Researcher: How does the starting design, a 94-residue minibinder, sit on this dioxygenase from Gammaproteobacteria?

Target: MSTLPADLVDWLQTLMRAERAGARVMLDSLRQTDEPAVRRRLELLHQGEADSCRHLRACLERLGVQPDTGIGDFHASAMAIEDLELRFDFIGRGQRWVARQIRQRLPEIEAPWLREELQAVLRLHEDGEA

Starting binder: QGLSLAELAEAFERIRQRMQDVLERNDDPHEALRQLLALDDEKDAVERRYDFRDYADFLDDGPDDDDAEARAIFARYERRYDAYFDAVAARFRQ

Backbone model:
Amino acid sequence: MSTLPADLVDWLQTLMRAERAGARVMLDSLRQTDEPAVRRRLELLHQGEADSCRHLRACLERLGVQPDTGIGDFHASAMAIEDLELRFDFIGRGQRWVARQIRQRLPEIEAPWLREELQAVLRLHEDGEA
Amino acid sequence: QGLSLAELAEAFERIRQRMQDVLERNDDPHEALRQLLALDDEKDAVERRYDFRDYADFLDDGPDDDDAEARAIFARYERRYDAYFDAVAARFRQ
Repeated sequence: MSTLPADLVDWLQTLMRAERAGARVMLDSLRQTDEPAVRRRLELLHQGEADSCRHLRACLERLGVQPDTGIGDFHASAMAIEDLELRFDFIGRGQRWVARQIRQRLPEIEAPWLREELQAVLRLHEDGEA
Repeated sequence: QGLSLAELAEAFERIRQRMQDVLERNDDPHEALRQLLALDDEKDAVERRYDFRDYADFLDDGPDDDDAEARAIFARYERRYDAYFDAVAARFRQ
């Protein structure tokens, strides 16, 4: 099983839940709009969330831990916001939260492979330019 | 321009007070949420002004007590901010 502290595994699961919730919200939002520019934005955001999920899943699986399947209340809260721009901004708060979590903990992470995966997730959340 | 721990806590407390005011002054959940999100942007800017030690410094010097305290401050205020966002989100379900 994991040779790392249980706190680290719980932390990765929390990040995974946040990314999974965001990815689900983007997919469900796509079903609510036909506007091409909005759909393109949603597809890009979903791809970023899906890429983040892939990195975090790889981390958990390499630690011998199965990702949980929880999404929590965030998805329901986000979907209740009918205005898509407000919904995007609400989700953006969660994305910035993930970036902050990683920035705070990276200095303590010694394993190069784990640092590399987390840096990839961080870049996905900090590179909002395009 | 890195912030001291005291400056960090003061900035977060001022933002918290403004979030509370938003909820007290705005019955419309759309406007309340818009204003909370603007304050969240200010919070993010404050957070970016605190410089955590990089990996190389951590390996050379070990754990940093200031960074541990900064994380505690971030976590304490994050819970407060989340409660305000949860309150606004609940208004959309009514």

Modeller: Every structure and binding verdict here comes from computation, with nothing measured. The binder rests its second and third helices, and the loop between them, on a mostly helical surface. Binder L33, L37, F85 and F92 cover a hydrophobic patch around target I81, L86 and F90. Further along, binder D40, D41, D44, E47, E78 and D82 form salt bridges with a row of target arginines: R93, R96 and R100. The binder has its own R93, which hydrogen-bonds to target S77.

Researcher: What does N26V do to the binder?

Modeller: The modelled interaction is essentially unchanged. Neither asparagine nor valine has a lasting target contact from this loop position, so the starting design remains the parent, the best so far on which each mutant is built.

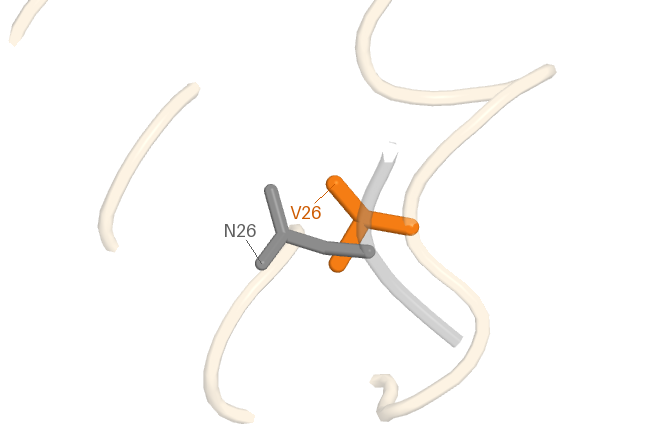
N26V, with no target residue near enough to draw; close-ups show old side chains gray, new ones orange and target residues blue. The close-ups each come from a single predicted structure, whose polar contacts are dashed; the description keeps to bonds found in a majority of the models.

Researcher: And E47Q+F92W?

Modeller: The calculation disfavors it, and the mutant cannot be placed reliably. In the parent, binder E47 pairs with target R100, and binder F92 lies against target A80 and I81. Glutamine lacks the charge and tryptophan may be too bulky, but either could be responsible.

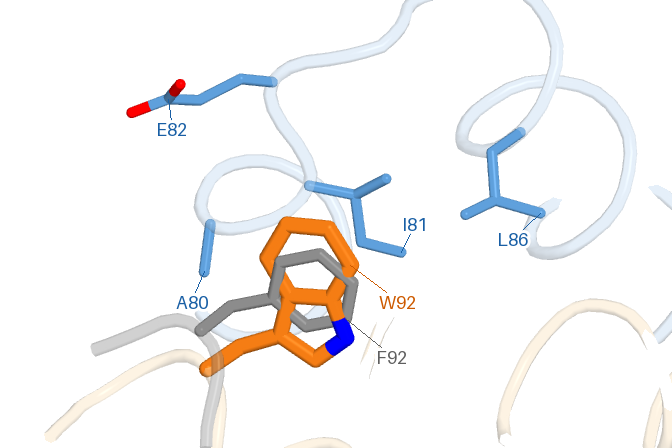
F92W beside target A80, I81, E82 and L86.

Researcher: How does E78Y+F85L fare?

Modeller: It is expected to reduce affinity, again with an uncertain pose. Binder E78 hydrogen-bonds to target W97 and pairs with target R100, while binder F85 touches target F90 and R93. The swaps remove a charge and shrink a hydrophobic side chain, and their effects cannot be separated.

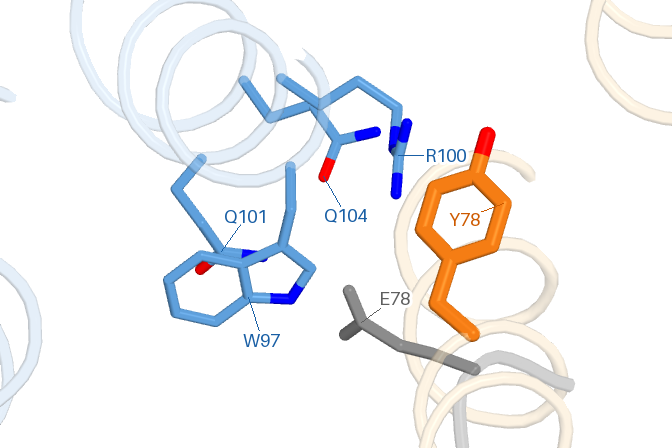
E78Y with target W97, R100, Q101 and Q104.

Researcher: What about L33K?

Modeller: That is predicted to be severely damaging, and no dependable pose emerges. Binder L33, on the second helix, nestles among target I81, L86 and F90. Burying a charged lysine among those nonpolar groups is probably costly.

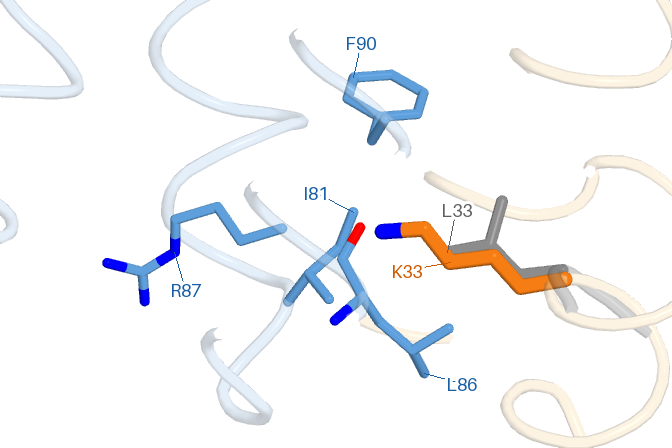
L33K overlaid on the parent's pose, with target I81, L86, R87 and F90.

Researcher: What happens with F92I?

Modeller: The modelled interaction gets stronger, and this mutant becomes the parent. Isoleucine on the third helix meets target A80 and I81 just as phenylalanine does, while binder F85 loses touch with target F90. A compact, branched side chain may fit better, though the contacts don't show why.

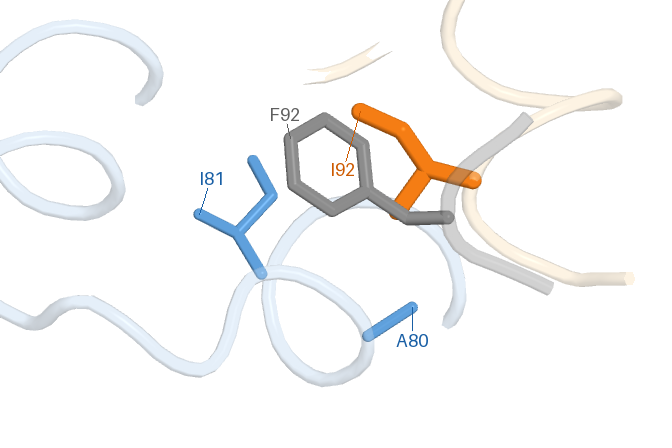
F92I next to target A80 and I81.

Researcher: And D40L?

Modeller: Predicted affinity drops sharply. Binder D40, on the second helix, forms salt bridges with target R93 and R96. Leucine still leans on the first of these but can pair with neither, which suggests that the negative charge is what counts.

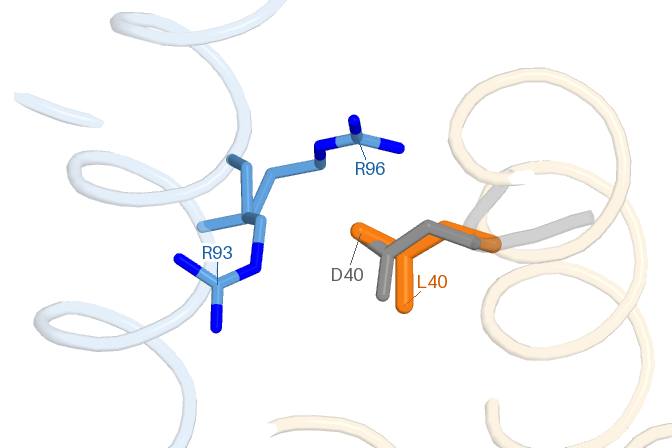
D40L with target R93 and R96.

Researcher: What does A89I bring?

Modeller: It is expected to enhance affinity, so it joins F92I in the parent. Binder A89 only grazes target S77, whereas isoleucine reaches target S77, I81 and F90, plausibly filling spare room beside the hydrophobic patch. Other contacts shift too: binder R34 replaces H30 against target L86, binder R93 gains a salt bridge to target D73, and binder D44 loses its bridge to target R96.

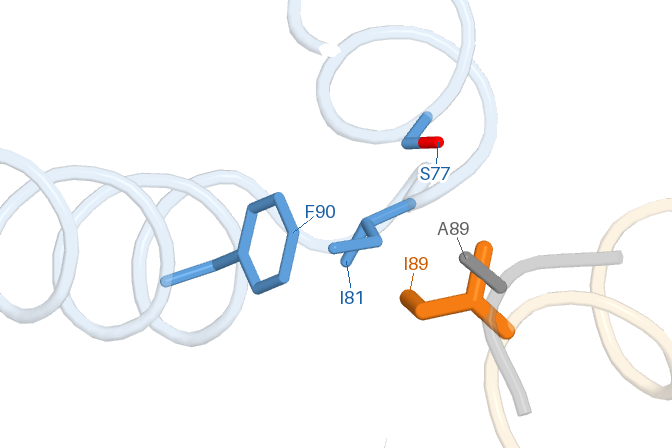
A89I with target S77, I81 and F90.

Researcher: How about R34W?

Modeller: The modelled interaction gets weaker. Tryptophan keeps the arginine's contact with target L86 and adds target E85, but binder R93 loses its hold on target A76 and S77. The large ring may nudge the binder out of register.

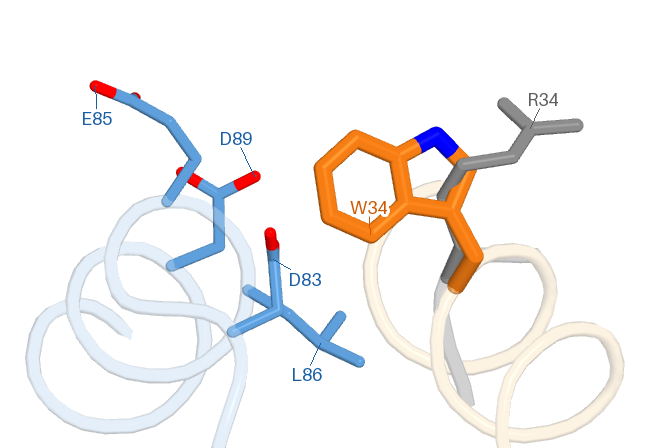
R34W near target D83, E85, L86 and D89.

Researcher: What is the outcome for L3G+D41R?

Modeller: The pair is favored by the calculation, and both swaps are carried forward. Binder position 3, in a loop, has no regular target contact before or after. Position 41 trades an aspartate, which pairs with target R96 in the starting design, for a like charge beside it, and a few packing contacts disappear elsewhere. None of this explains the gain, and neither swap can take the credit alone.

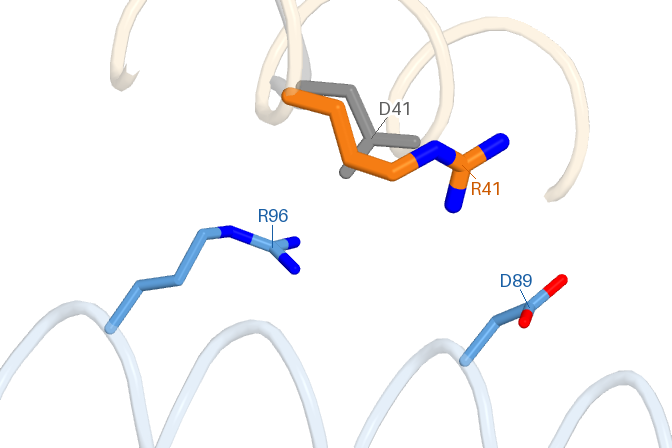
D41R with target D89 and R96.

Researcher: And D40W+Y55L?

Modeller: This is predicted to be damaging. Tryptophan lies against target R93 and R96 but gives up the aspartate's salt bridges. In the binder's connecting loop, Y55 has a backbone hydrogen bond to target P107 and touches target E110, and leucine keeps neither. The lost charge echoes D40L, though the loop swap may contribute.

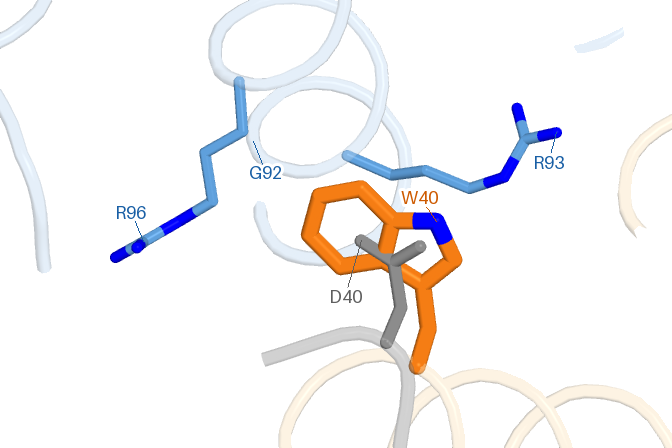
D40W beside target G92, R93 and R96.

Researcher: What about R93M on the binder?

Modeller: The calculation strongly disfavors it and finds no trustworthy pose. This third-helix arginine pairs with target D73, rests on target A76 and hydrogen-bonds to target S77. Methionine offers a long chain without the charged, hydrogen-bonding tip, which is the likely problem.

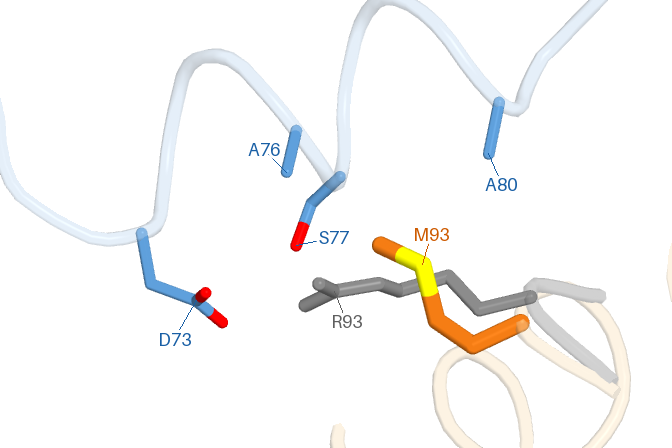
Binder R93M overlaid on the parent's pose, with target D73, A76, S77 and A80.

Researcher: And E47D+R93K?

Modeller: Together they are predicted to be tolerated, with no clear gain, so the parent stands. Binder D47 preserves the salt bridge to target R100. Binder K93 touches target A80 instead of D73, A76 and S77, while binder R48 picks up a bridge to target E129. Set against methionine, lysine suggests that positive charge helps at 93 even without the arginine's particular bonds.

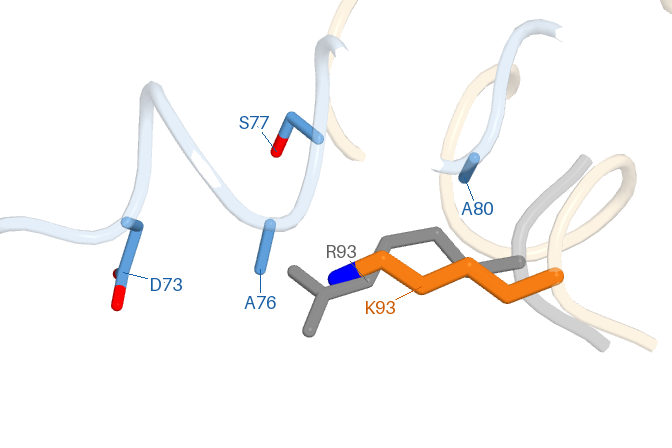
Binder R93K with target D73, A76, S77 and A80.

Researcher: What does E47D do alone?

Modeller: Expected affinity stays about level, and the swap is not kept. The shorter acid still pairs with target R100 and also packs against it, so either length seems to serve. This implies that the lysine in the previous mutant is roughly neutral as well.

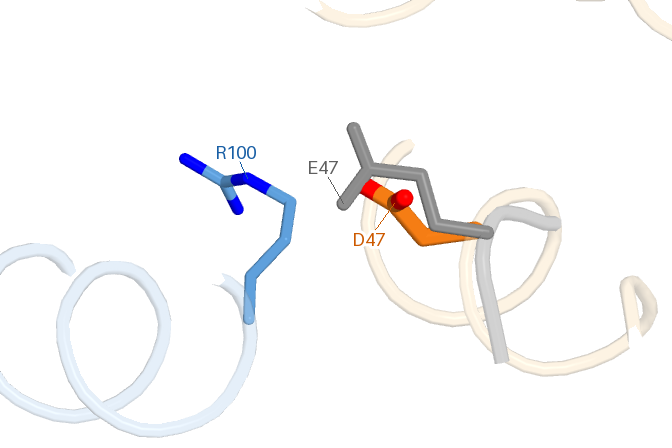
E47D with target R100.

Researcher: How does F74L+I92T come out?

Modeller: The modelled interaction gets much weaker. Binder position 74, on the third helix, moves its contact from target Q104 to R100, and threonine at 92 hardly reaches target A80. Binder R93 also loses its bonds to target D73 and S77. Smaller side chains may loosen this helix at two points, but the blame cannot be divided.

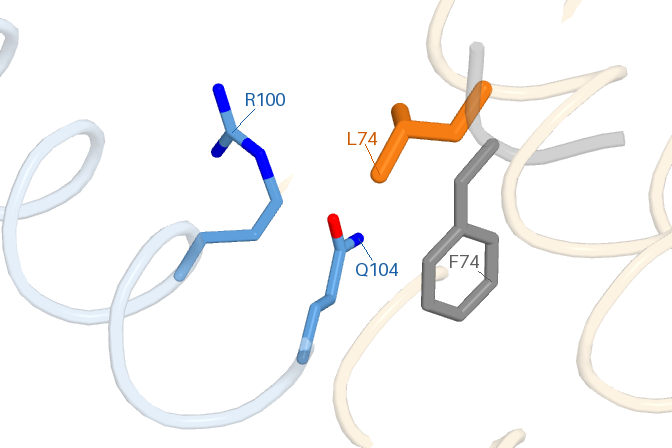
F74L with target R100 and Q104.

Researcher: And R53T+F85L?

Modeller: The calculation is indifferent, so the parent is unchanged. Binder loop position 53 only brushes target P107 either way, and leucine at 85 keeps the contact with target R93. Binder D40 and D44 gain bridges to target R100 without net benefit. This hints that tyrosine is the trouble in E78Y+F85L, although the parents differ.

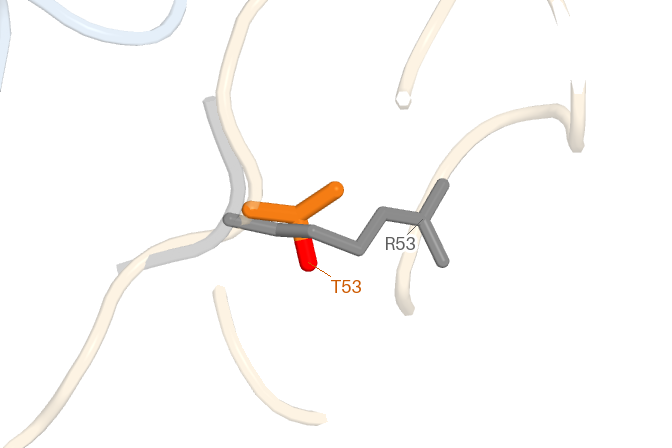
R53T, with no target residue within drawing range.

Researcher: What happens with L37T+E47V?

Modeller: It is expected to reduce affinity greatly, and the binder shifts on the target. Binder L37 spans target D89, F90 and R93, whereas threonine meets target L86 and D89 and misses the aromatic ring. Valine at 47 loses the bridge to target R100. Hydrophobic packing and a charge pair go together, so either may matter.

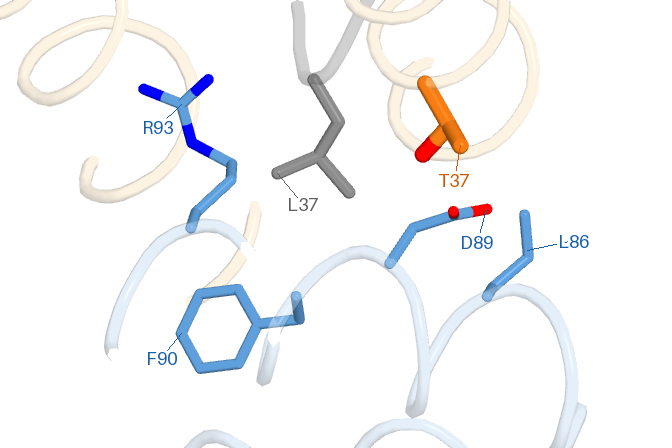
L37T with target L86, D89, F90 and R93.

Researcher: What about F52E+R53A?

Modeller: These are predicted to be tolerated, but bring no advance and are left behind. Binder F52 gives up its contacts with target Q104 and P107, and position 53 its faint one with P107. That part of the loop apparently contributes little.

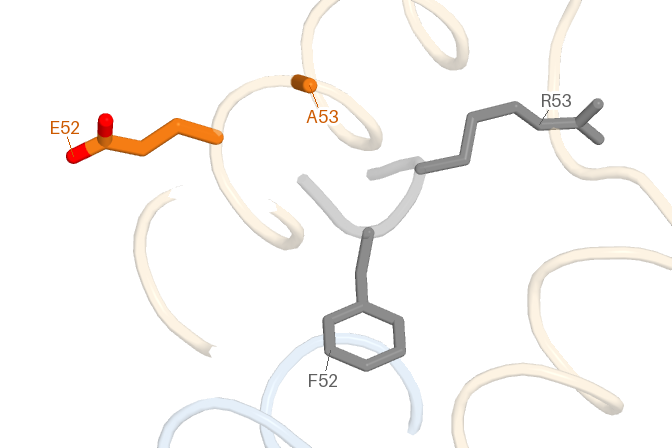
F52E+R53A, with the parent overlaid on the mutant's pose and no target residue close enough to draw.

Researcher: And K43F+E78A?

Modeller: The combination is predicted to be advantageous and becomes the parent. Binder K43 places a positive charge near target R100, while phenylalanine packs against that arginine, as aromatic rings often do. Alanine at 78 forfeits a bridge to target R100, but binder D40 and D44 now pair with it, and binder E47 switches to target R103. Relief of repulsion is a plausible reason, though neither swap appears alone.

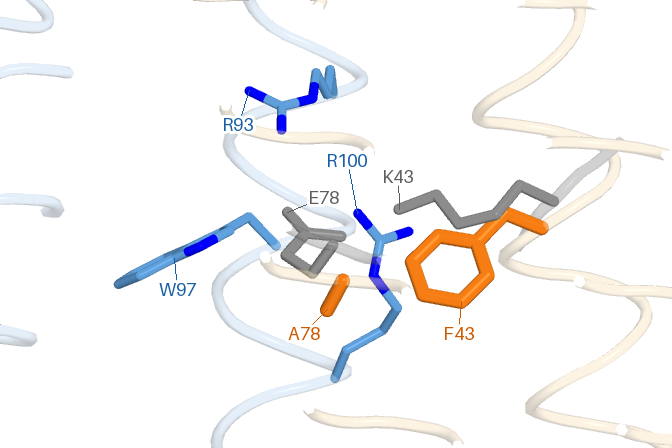
K43F+E78A with target R93, W97 and R100.

Researcher: Which design is best overall?

Modeller: That mutant, which carries L3G+D41R+K43F+E78A+A89I+F92I. Its predicted binding is far stronger than the starting design's, and its interface is modelled with confidence.

Final binder: QGGSLAELAEAFERIRQRMQDVLERNDDPHEALRQLLALDREFDAVERRYDFRDYADFLDDGPDDDDAEARAIFARYARRYDAYFDAVIARIRQ

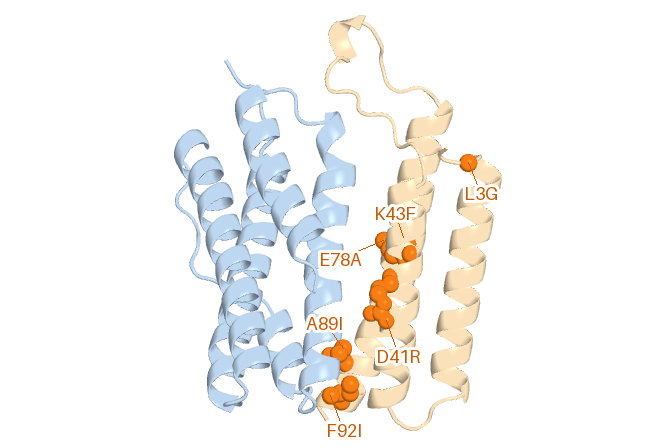
The final complex, with the target pale blue, the binder pale orange and side chains that differ from the start as orange spheres.

Researcher: So what does this target want from a binder?

Modeller: The predictions favor nonpolar side chains over target A80, I81, L86 and F90: leucine at binder 33, isoleucine at 89 and 92, and probably leucine at 37. Along the target's arginines they favor acids, most clearly aspartate at binder 40, supported by D44 and either acid at 47. Phenylalanine at 43 suits target R100, at least alongside alanine at 78, and F74 is probably worth keeping. Binder 93, near target D73 and S77, does best with a positive side chain, while 26, 52 and 53 look permissive.

The calculations argue against a charge at binder 33, a hydrophobic replacement at 40, methionine at 93 and tryptophan at 34. Less certainly, since they come in pairs, they also discourage threonine at 37 or 92 and uncharged residues at 47.